# Mutating a nanobody against a DUF1311 protein

The target is a DUF1311 domain-containing protein from Rhizobiaceae, possibly one domain of a larger chain. The site is a mostly helical surface with a neighbouring loop, where hydrophobic side chains sit among acidic ones.

Target sequence: MSESTAATRALIFALLAAPLLAGAQTAHAASFDCNKPDLAADEQAICQTPALNDMDVKMVTTFDLLSGLLAMGARGSLQDQQIAWLTKRGECGADLDCLTTAYVARMADLAKVYDGLQRPQ

Starting nanobody: EVQLVESGGGLVQAGGSLRLSCAASGSISTRLLMRWYRQAPGKQRELVASITSNGDIKYVDSVKGRFTISRDNAENTLYLQMNSLKPEDTAVYYCWDVISYNGADTYWGQGTQVTVSS

Co-folded model of the target and the binder:
């Protein structure tokens, strides 16, 4: 008769453990919404590839900071470059090597813009 | 809220033409990058063409010379002129917009069916 009480306690602990395992499936956070059901091919590949997701977050963060620091003319040039870059990213589709090359190149270009601000005169 | 609405799809015989439209409405500032995608049954959505706010245009190889992307800023409408249609062009066609420079604010239309009979 006491064995049924022990089984009830074990079920309660098993149910509490299941949510913790589901939580290990952390959503990859790009700058755009990775939970949308209808992602474009480039977006889907970025969301599914942790290294690309990380580069997208870094790229957007860097772009946003530089946009806030630049004067109107230089900000406009940065914005034009960003749209051209997004066009190139779309052309990659789901090609991971193409996407990686695009993000590495964009981060290098943004670093050059930042270096221009830091150079003393 | 931005809404994108495609129209102009239909049934057409091979060699025929269709013109798709994508009208944008709602709380929209500037359409920065606009794309046409298409999705055949059982396949992923594939890029067809893109145009930027600066007027830079790109096409995938399979539609070059047959399709023309354009826009009307006054009517806030994106177009896809499709000529010399082939059965392989049969798909649901979607427009897709980016309205933020960082690429985060993106929107899809609901799609319009294009069917090309042989």
């Amino acid at each position: 008769m006491s064995e049924s009480t022990a089984a009830t306690r074990a079920l309660i602990f098993a149910l509490l453990a299941a949510p913790l395992l589901a939580g290990a499936q952390t959503a990859h956070a790009a700058s755009f919404d990775c939970n949308k059901p209808d992602l474009a091919a480039d977006e889907q590949a970025i969301c599914q590839t942790p290294a690309l997701n990380d580069m997208d977050v870094k790229m957007v963060t860097t772009f946003d900071l530089l946009s806030g620091l630049l004067a109107m003319g230089a900000r406009g040039s940065l914005q034009d470059q960003q749209i051209a870059w997004l066009t190139k990213r779309g052309e990659c589709g789901a090609d991971l090597d193409c996407l990686t090359t695009a993000y590495v190149a964009r981060m290098a270009d943004l670093a050059k813009v930042y270096d221009g601000l830091q150079r003393p005169q | 809220e931005v809404q994108l609405v495609e129209s102009g799809g239909g049934l057409v015989q091979a060699g025929g033409s269709l013109r798709l439209s994508c009208a944008a409405s709602g709380s929209i500032s500037t359409r920065l990058l606009m794309r046409w995608y298409r999705q055949a049954p059982g396949k992923q959505r594939e890029l067809v063409a893109s145009i930027t706010s600066n007027g830079d245009i790109k096409y995938v190889d399979s539609v070059k010379g047959r399709f023309t992307i354009s826009r009307d800023n006054a009517e806030n409408t994106l177009y896809l002129q499709m000529n010399s249609l082939k059965p392989e062009d049969t798909a649901v066609y979607y427009c897709w917009d980016v309205i933020s420079y960082n690429g985060a604010d993106t929107y899809w239309g609901q799609g319009t069916q294009v069917t090309v009979s042989s």

Numbering runs sequentially along each chain, without an antibody scheme. The nanobody's CDR1 and CDR2 meet the target helix spanning Asp80 to Glu91. CDR3 reaches the target's Val60, Phe63 and Asp64, and joins the framework in touching the loop from Ser31 to Ala40.

All structures and binding effects here are computed, not measured. Each candidate carries mutations in the nanobody and is compared with the parent, the best design so far.

1. Q: What is the predicted outcome of L32Y + S50A + A104L? A: Greatly impaired binding. In the parent, CDR1's Leu32 rests on target Ile83, CDR2's Ser50 grazes target Thr87, and CDR3's Ala104 lies against target Ser31. The candidate has no reliable pose. Two larger side chains may crowd the interface, but no single mutation can be blamed.

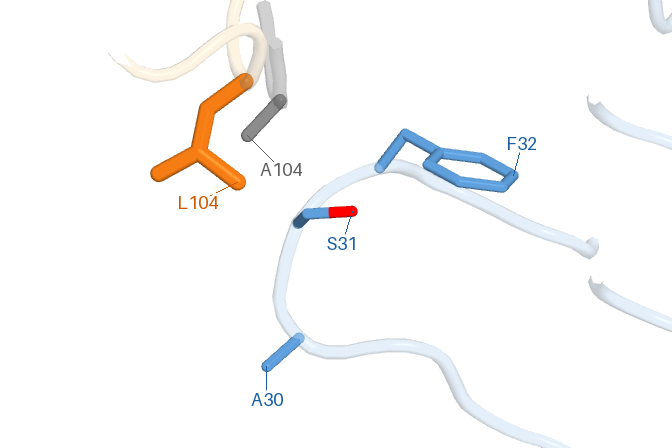
A104L beside target Ala30, Ser31 and Phe32, with the old side chain gray, the new one orange and target residues blue. The close-ups each come from a single predicted structure, whose polar contacts are dashed; a bond that most other predictions lack is treated as absent in the text.

2. Q: If I99L + A104R + T106S were the only difference from the parent, would predicted binding stay the same? A: No, it would fall sharply. Of these CDR3 residues, Ile99 has no steady contact, Ala104 touches target Ser31, and Thr106 hydrogen-bonds through its backbone to target Lys36. Serine could in principle keep that bond, but no dependable pose emerges to show what changes.

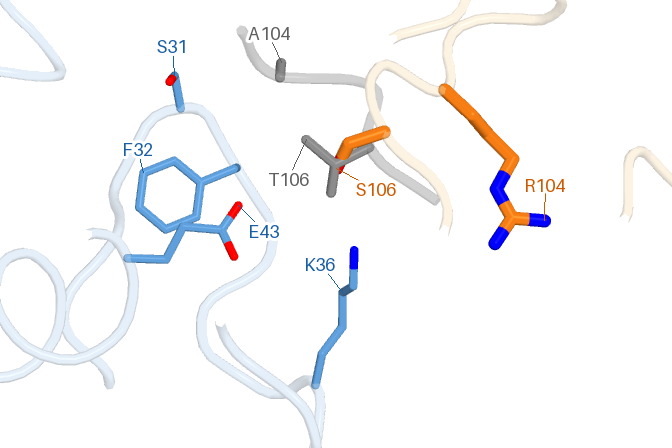
A104R + T106S overlaid on the parent's pose, near target Ser31, Phe32, Lys36 and Glu43.

3. Q: How would binding shift if the nanobody took on V98N? A: It would likely weaken a great deal. CDR3's Val98 only brushes target Leu86, yet with polar asparagine the model cannot place the nanobody confidently. So light a contact does not explain the loss.

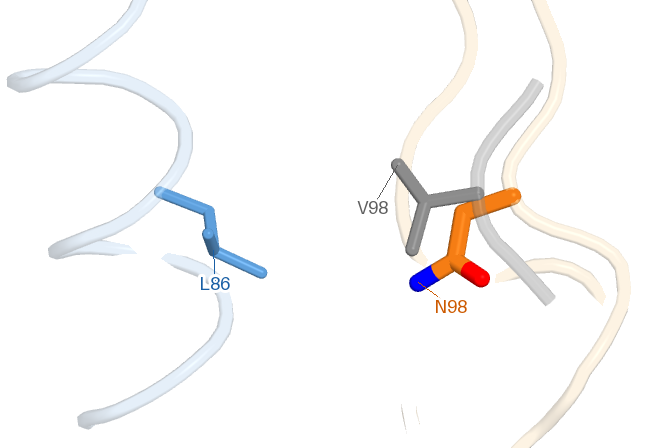
V98N overlaid on the parent's pose, beside target Leu86.

4. Q: I'm tempted to drop I99L from the panel. Would I miss a better binder? A: No, predicted binding is about the same, and the parent stays. Neither isoleucine nor leucine steadily touches the target here. This suggests I99L alone does not account for candidate 2.

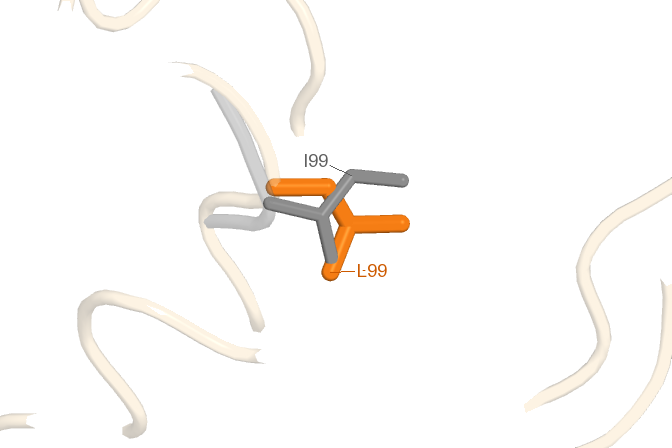
I99L, with no target residue close enough to draw.

5. Q: How does A104G fare in the model? A: Binding is impaired. Glycine removes the methyl group that lies against target Ser31, and the pose becomes uncertain. Lost packing or a floppier CDR3 could be responsible.

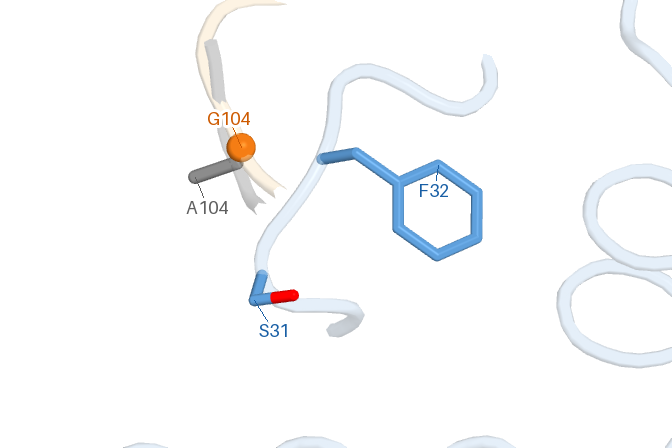
A104G beside target Ser31 and Phe32.

6. Q: With only L33V + R35M + S50A changed, would predicted binding hold steady? A: No, it would drop steeply. In CDR1, Leu33 covers target Leu86 and Thr87, while Arg35 pairs with target Asp42 and hydrogen-bonds to Leu86's backbone, despite the target's like-charged Arg89 nearby. Valine has less reach, methionine cannot replace those polar bonds, and Ser50 loses its hydroxyl. No convincing pose remains, and the three effects cannot be separated.

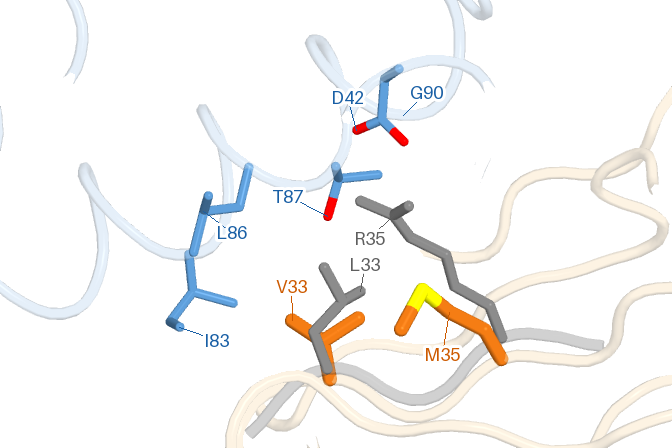
L33V + R35M overlaid on the parent's pose, near target Asp42, Ile83, Leu86, Thr87 and Gly90.

7. Q: What would S53N + K58R + A104R do to binding? A: It would probably strengthen, and this becomes the parent. In CDR2, Asn53 grazes target Ile83 where serine had no steady contact, and Arg58 forms a salt bridge with target Glu91, which lysine merely leaned on. Arg104 keeps the contact with target Ser31 and adds a salt bridge to Asp64. Pairing arginines with acids plausibly helps, though the credit belongs to the trio. A104R also appeared in candidate 2, so its companions seem to matter.

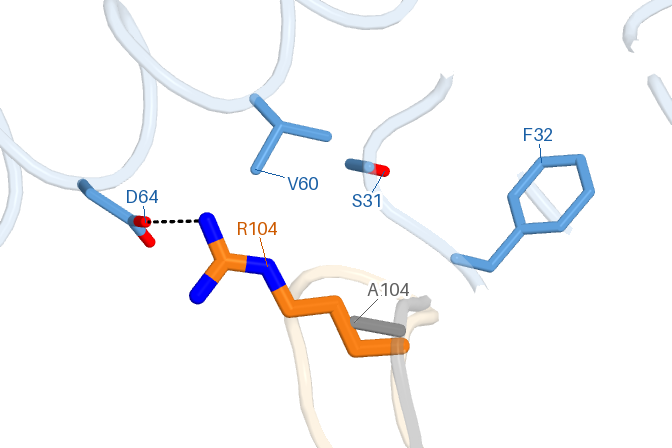
A104R among target Ser31, Phe32, Val60 and Asp64.

8. Q: Would skipping N102T mean missing a better binder? A: Yes, it is predicted to bind better, and it is carried forward. Like asparagine, threonine at this CDR3 position sits on target Val60 and Phe63, but it gives up the hydrogen bond to Asp64. The nanobody's Arg35 and Asn54 also lose their bonds to target Asp42 and Asp80. The contacts do not explain the gain, although threonine's methyl group may suit the hydrophobic patch.

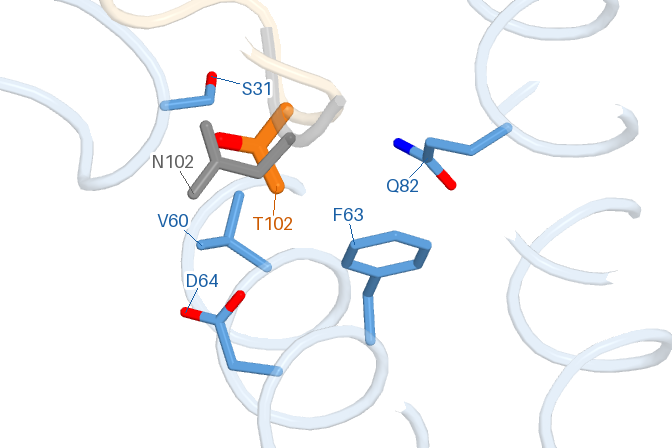
N102T near target Val60, Phe63, Asp64 and Gln82.

9. Q: Characterise the predicted effect of Y101F. A: Impaired binding. Either ring at this CDR3 position nestles against target Phe63, Gln79 and Ile83. With phenylalanine, a backbone hydrogen bond to target Gln82 disappears, while the nanobody's Asn54 regains its bond to target Asp80. Tyrosine's hydroxyl may help seat the residue, an indirect effect since the lost bond involves backbone.

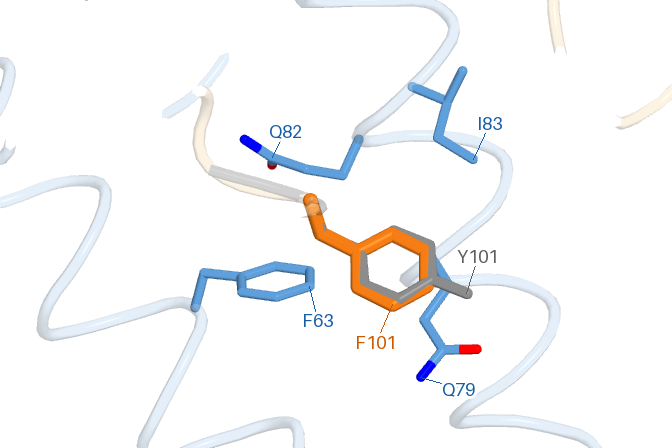
Y101F among target Phe63, Gln79, Gln82 and Ile83.

10. Q: Would L32G + L33T + R104G leave predicted binding unchanged? A: No, it would decrease greatly. The parent's two leucines cover target Ile83, Leu86 and Thr87, and Arg104 now lies against target Phe32. Shrinking all three plausibly strips away too much packing, and the model finds no trustworthy pose.

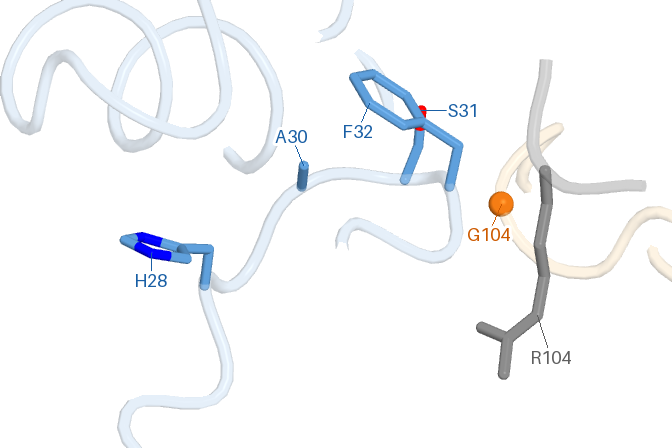
R104G near target His28, Ala30, Ser31 and Phe32.

11. Q: How would binding shift if the current parent took on V98N? A: It would probably strengthen, and the mutation is kept. Val98 has no steady contact in this parent, whereas Asn98 lightly touches target Ile83 and Leu86. Elsewhere, the nanobody's Arg45 recovers a salt bridge with target Asp38, and Asn54 its hydrogen bond to target Asp80. The same mutation fared very badly in candidate 3, so its effect appears to depend on the changes adopted since.

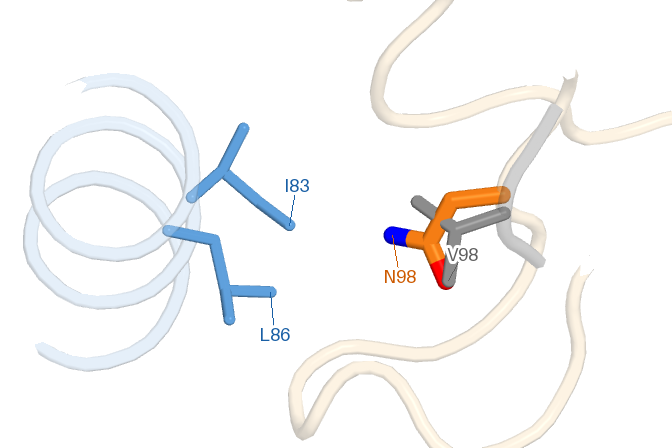
V98N beside target Ile83 and Leu86.

12. Q: If I leave out S100F, do I lose a better binder? A: No, predicted binding declines sharply. CDR3's Ser100 just skims target Ile83 and Leu86, and phenylalanine yields no credible pose. A bulky ring may not fit, or may reshape the loop.

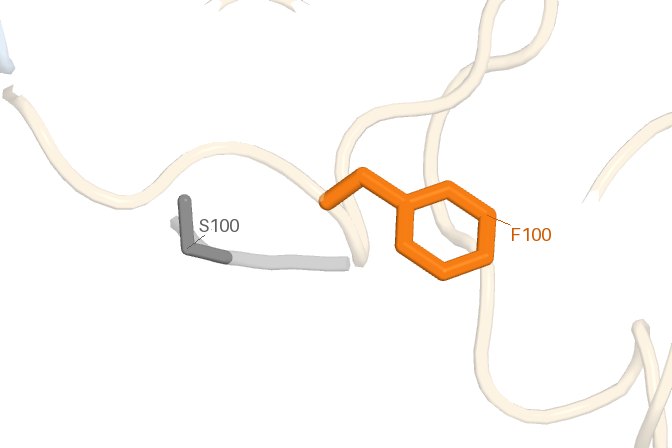
S100F overlaid on the parent's pose, with no target residue close enough to draw.

13. Q: What outcome does the model give for R104E? A: Severely impaired binding. Arg104 rests on target Phe32 and pairs with Asp64. Glutamate reverses the charge and leaves the pose unresolved, consistent with a lost salt bridge and repulsion from an acidic surface.

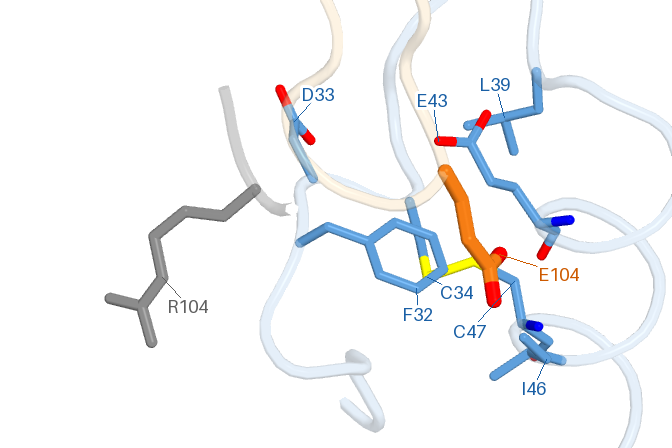
R104E overlaid on the parent's pose, near target Phe32, Asp33, Leu39 and Glu43.

14. Q: If R35L were the only change, would predicted binding remain the same? A: No, it would fall a long way. Arg35 no longer pairs with target Asp42, but still hydrogen-bonds to the backbone of target Leu86. Leucine's side chain cannot do that, and no firm pose is found. The bond may matter in its own right, which would also fit the methionine in candidate 6.

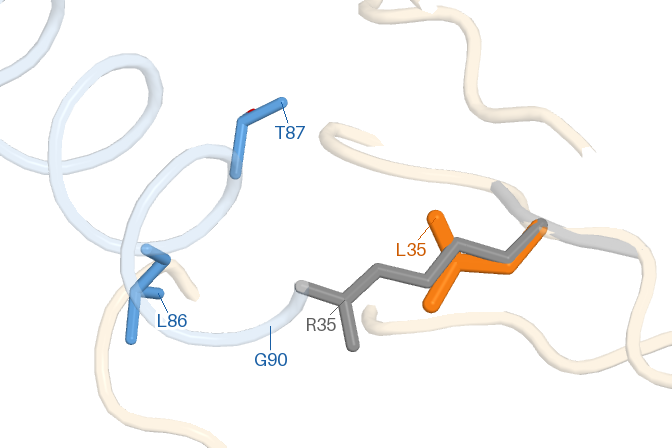
R35L overlaid on the parent's pose, near target Leu86, Thr87 and Gly90.

15. Q: How would binding respond to N54R? A: It would probably not shift, so the parent stands. CDR2's Asn54 hydrogen-bonds to target Asp80, while arginine lies against it and forms a salt bridge. Trading one polar interaction for another apparently adds little.

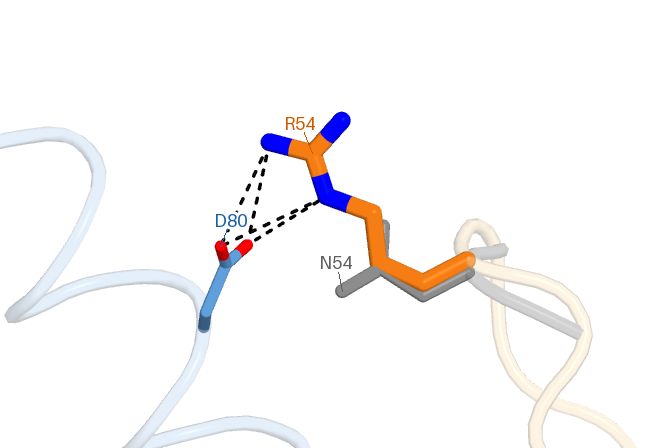
N54R beside target Asp80.

16. Q: I'm tempted to drop T30R + R58K + T102N. Would I miss a better binder? A: No, it is expected to bind far worse, without a settled pose. CDR1's Thr30 has no steady contact, but Arg58 engages target Thr87 and Glu91, and Thr102 covers target Val60 and Phe63. Undoing two adopted mutations may explain the decline, though T30R could contribute.

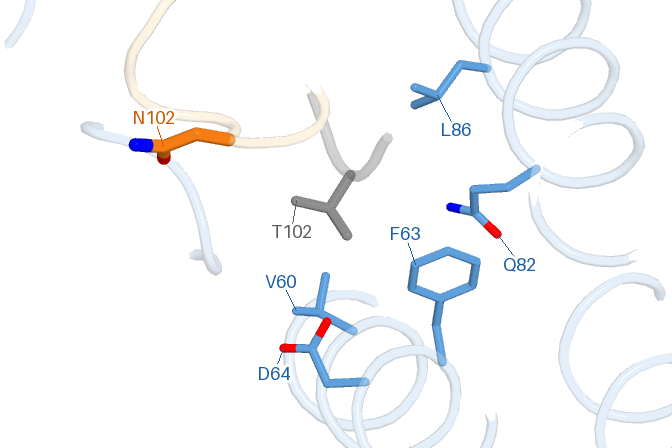
T102N overlaid on the parent's pose, near target Val60, Phe63, Asp64 and Gln82.

17. Q: What is the predicted result of N54H + T102M + R104N? A: Greatly impaired binding. The mutations replace the nanobody's partners for target Asp80, for Val60 and Phe63, and for Phe32 and Asp64. Asparagine cannot form Arg104's salt bridge, and methionine may be too long for Thr102's place. With no reliable pose, the cause stays open.

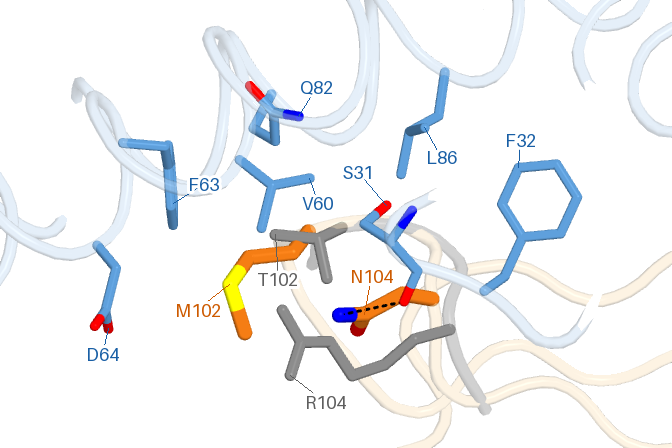
T102M + R104N near target Phe32, Val60, Phe63 and Asp64.

The best design overall is candidate 11, carrying S53N + K58R + V98N + N102T + A104R. It is predicted to bind far better than the start, with a confidently modelled interface.

Final nanobody: EVQLVESGGGLVQAGGSLRLSCAASGSISTRLLMRWYRQAPGKQRELVASITNNGDIRYVDSVKGRFTISRDNAENTLYLQMNSLKPEDTAVYYCWDNISYTGRDTYWGQGTQVTVSS

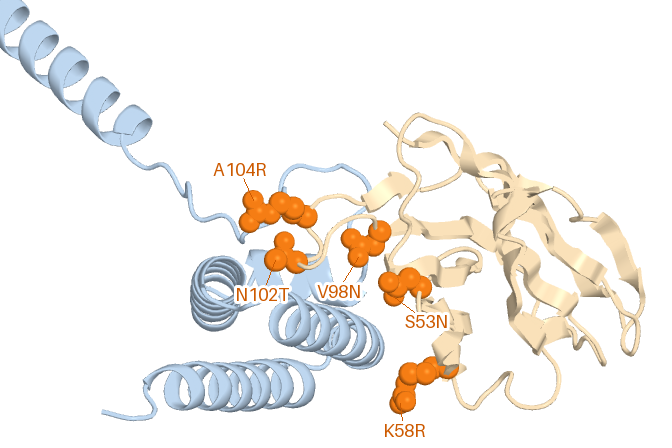
The final complex, with the target pale blue, the nanobody pale orange and side chains that differ from the start as orange spheres.

So what does this target want? The predictions favor hydrophobic cover for its helices: nanobody Leu32 and Leu33 over target Ile83, Leu86 and Thr87, and compact Thr102 on target Val60 and Phe63. At nanobody position 101 they prefer tyrosine to phenylalanine, and in the final model it hydrogen-bonds to target Gln79 and Gln82.

Around that core, they favor nanobody Arg104 facing target Asp64 and Arg58 facing target Glu91, although these arrived together. Arg35 supplies a hydrogen bond to the target's backbone, and either asparagine or arginine at 54 serves target Asp80. The target's loop is held by nanobody Tyr37, Arg45, Thr106 and Trp108, none of them tested alone.

The predictions argue against glycine or glutamate at nanobody position 104, leucine at 35 and phenylalanine at 100. They favor Asn98 only in the later background, so a mutation is best judged in the design that will carry it.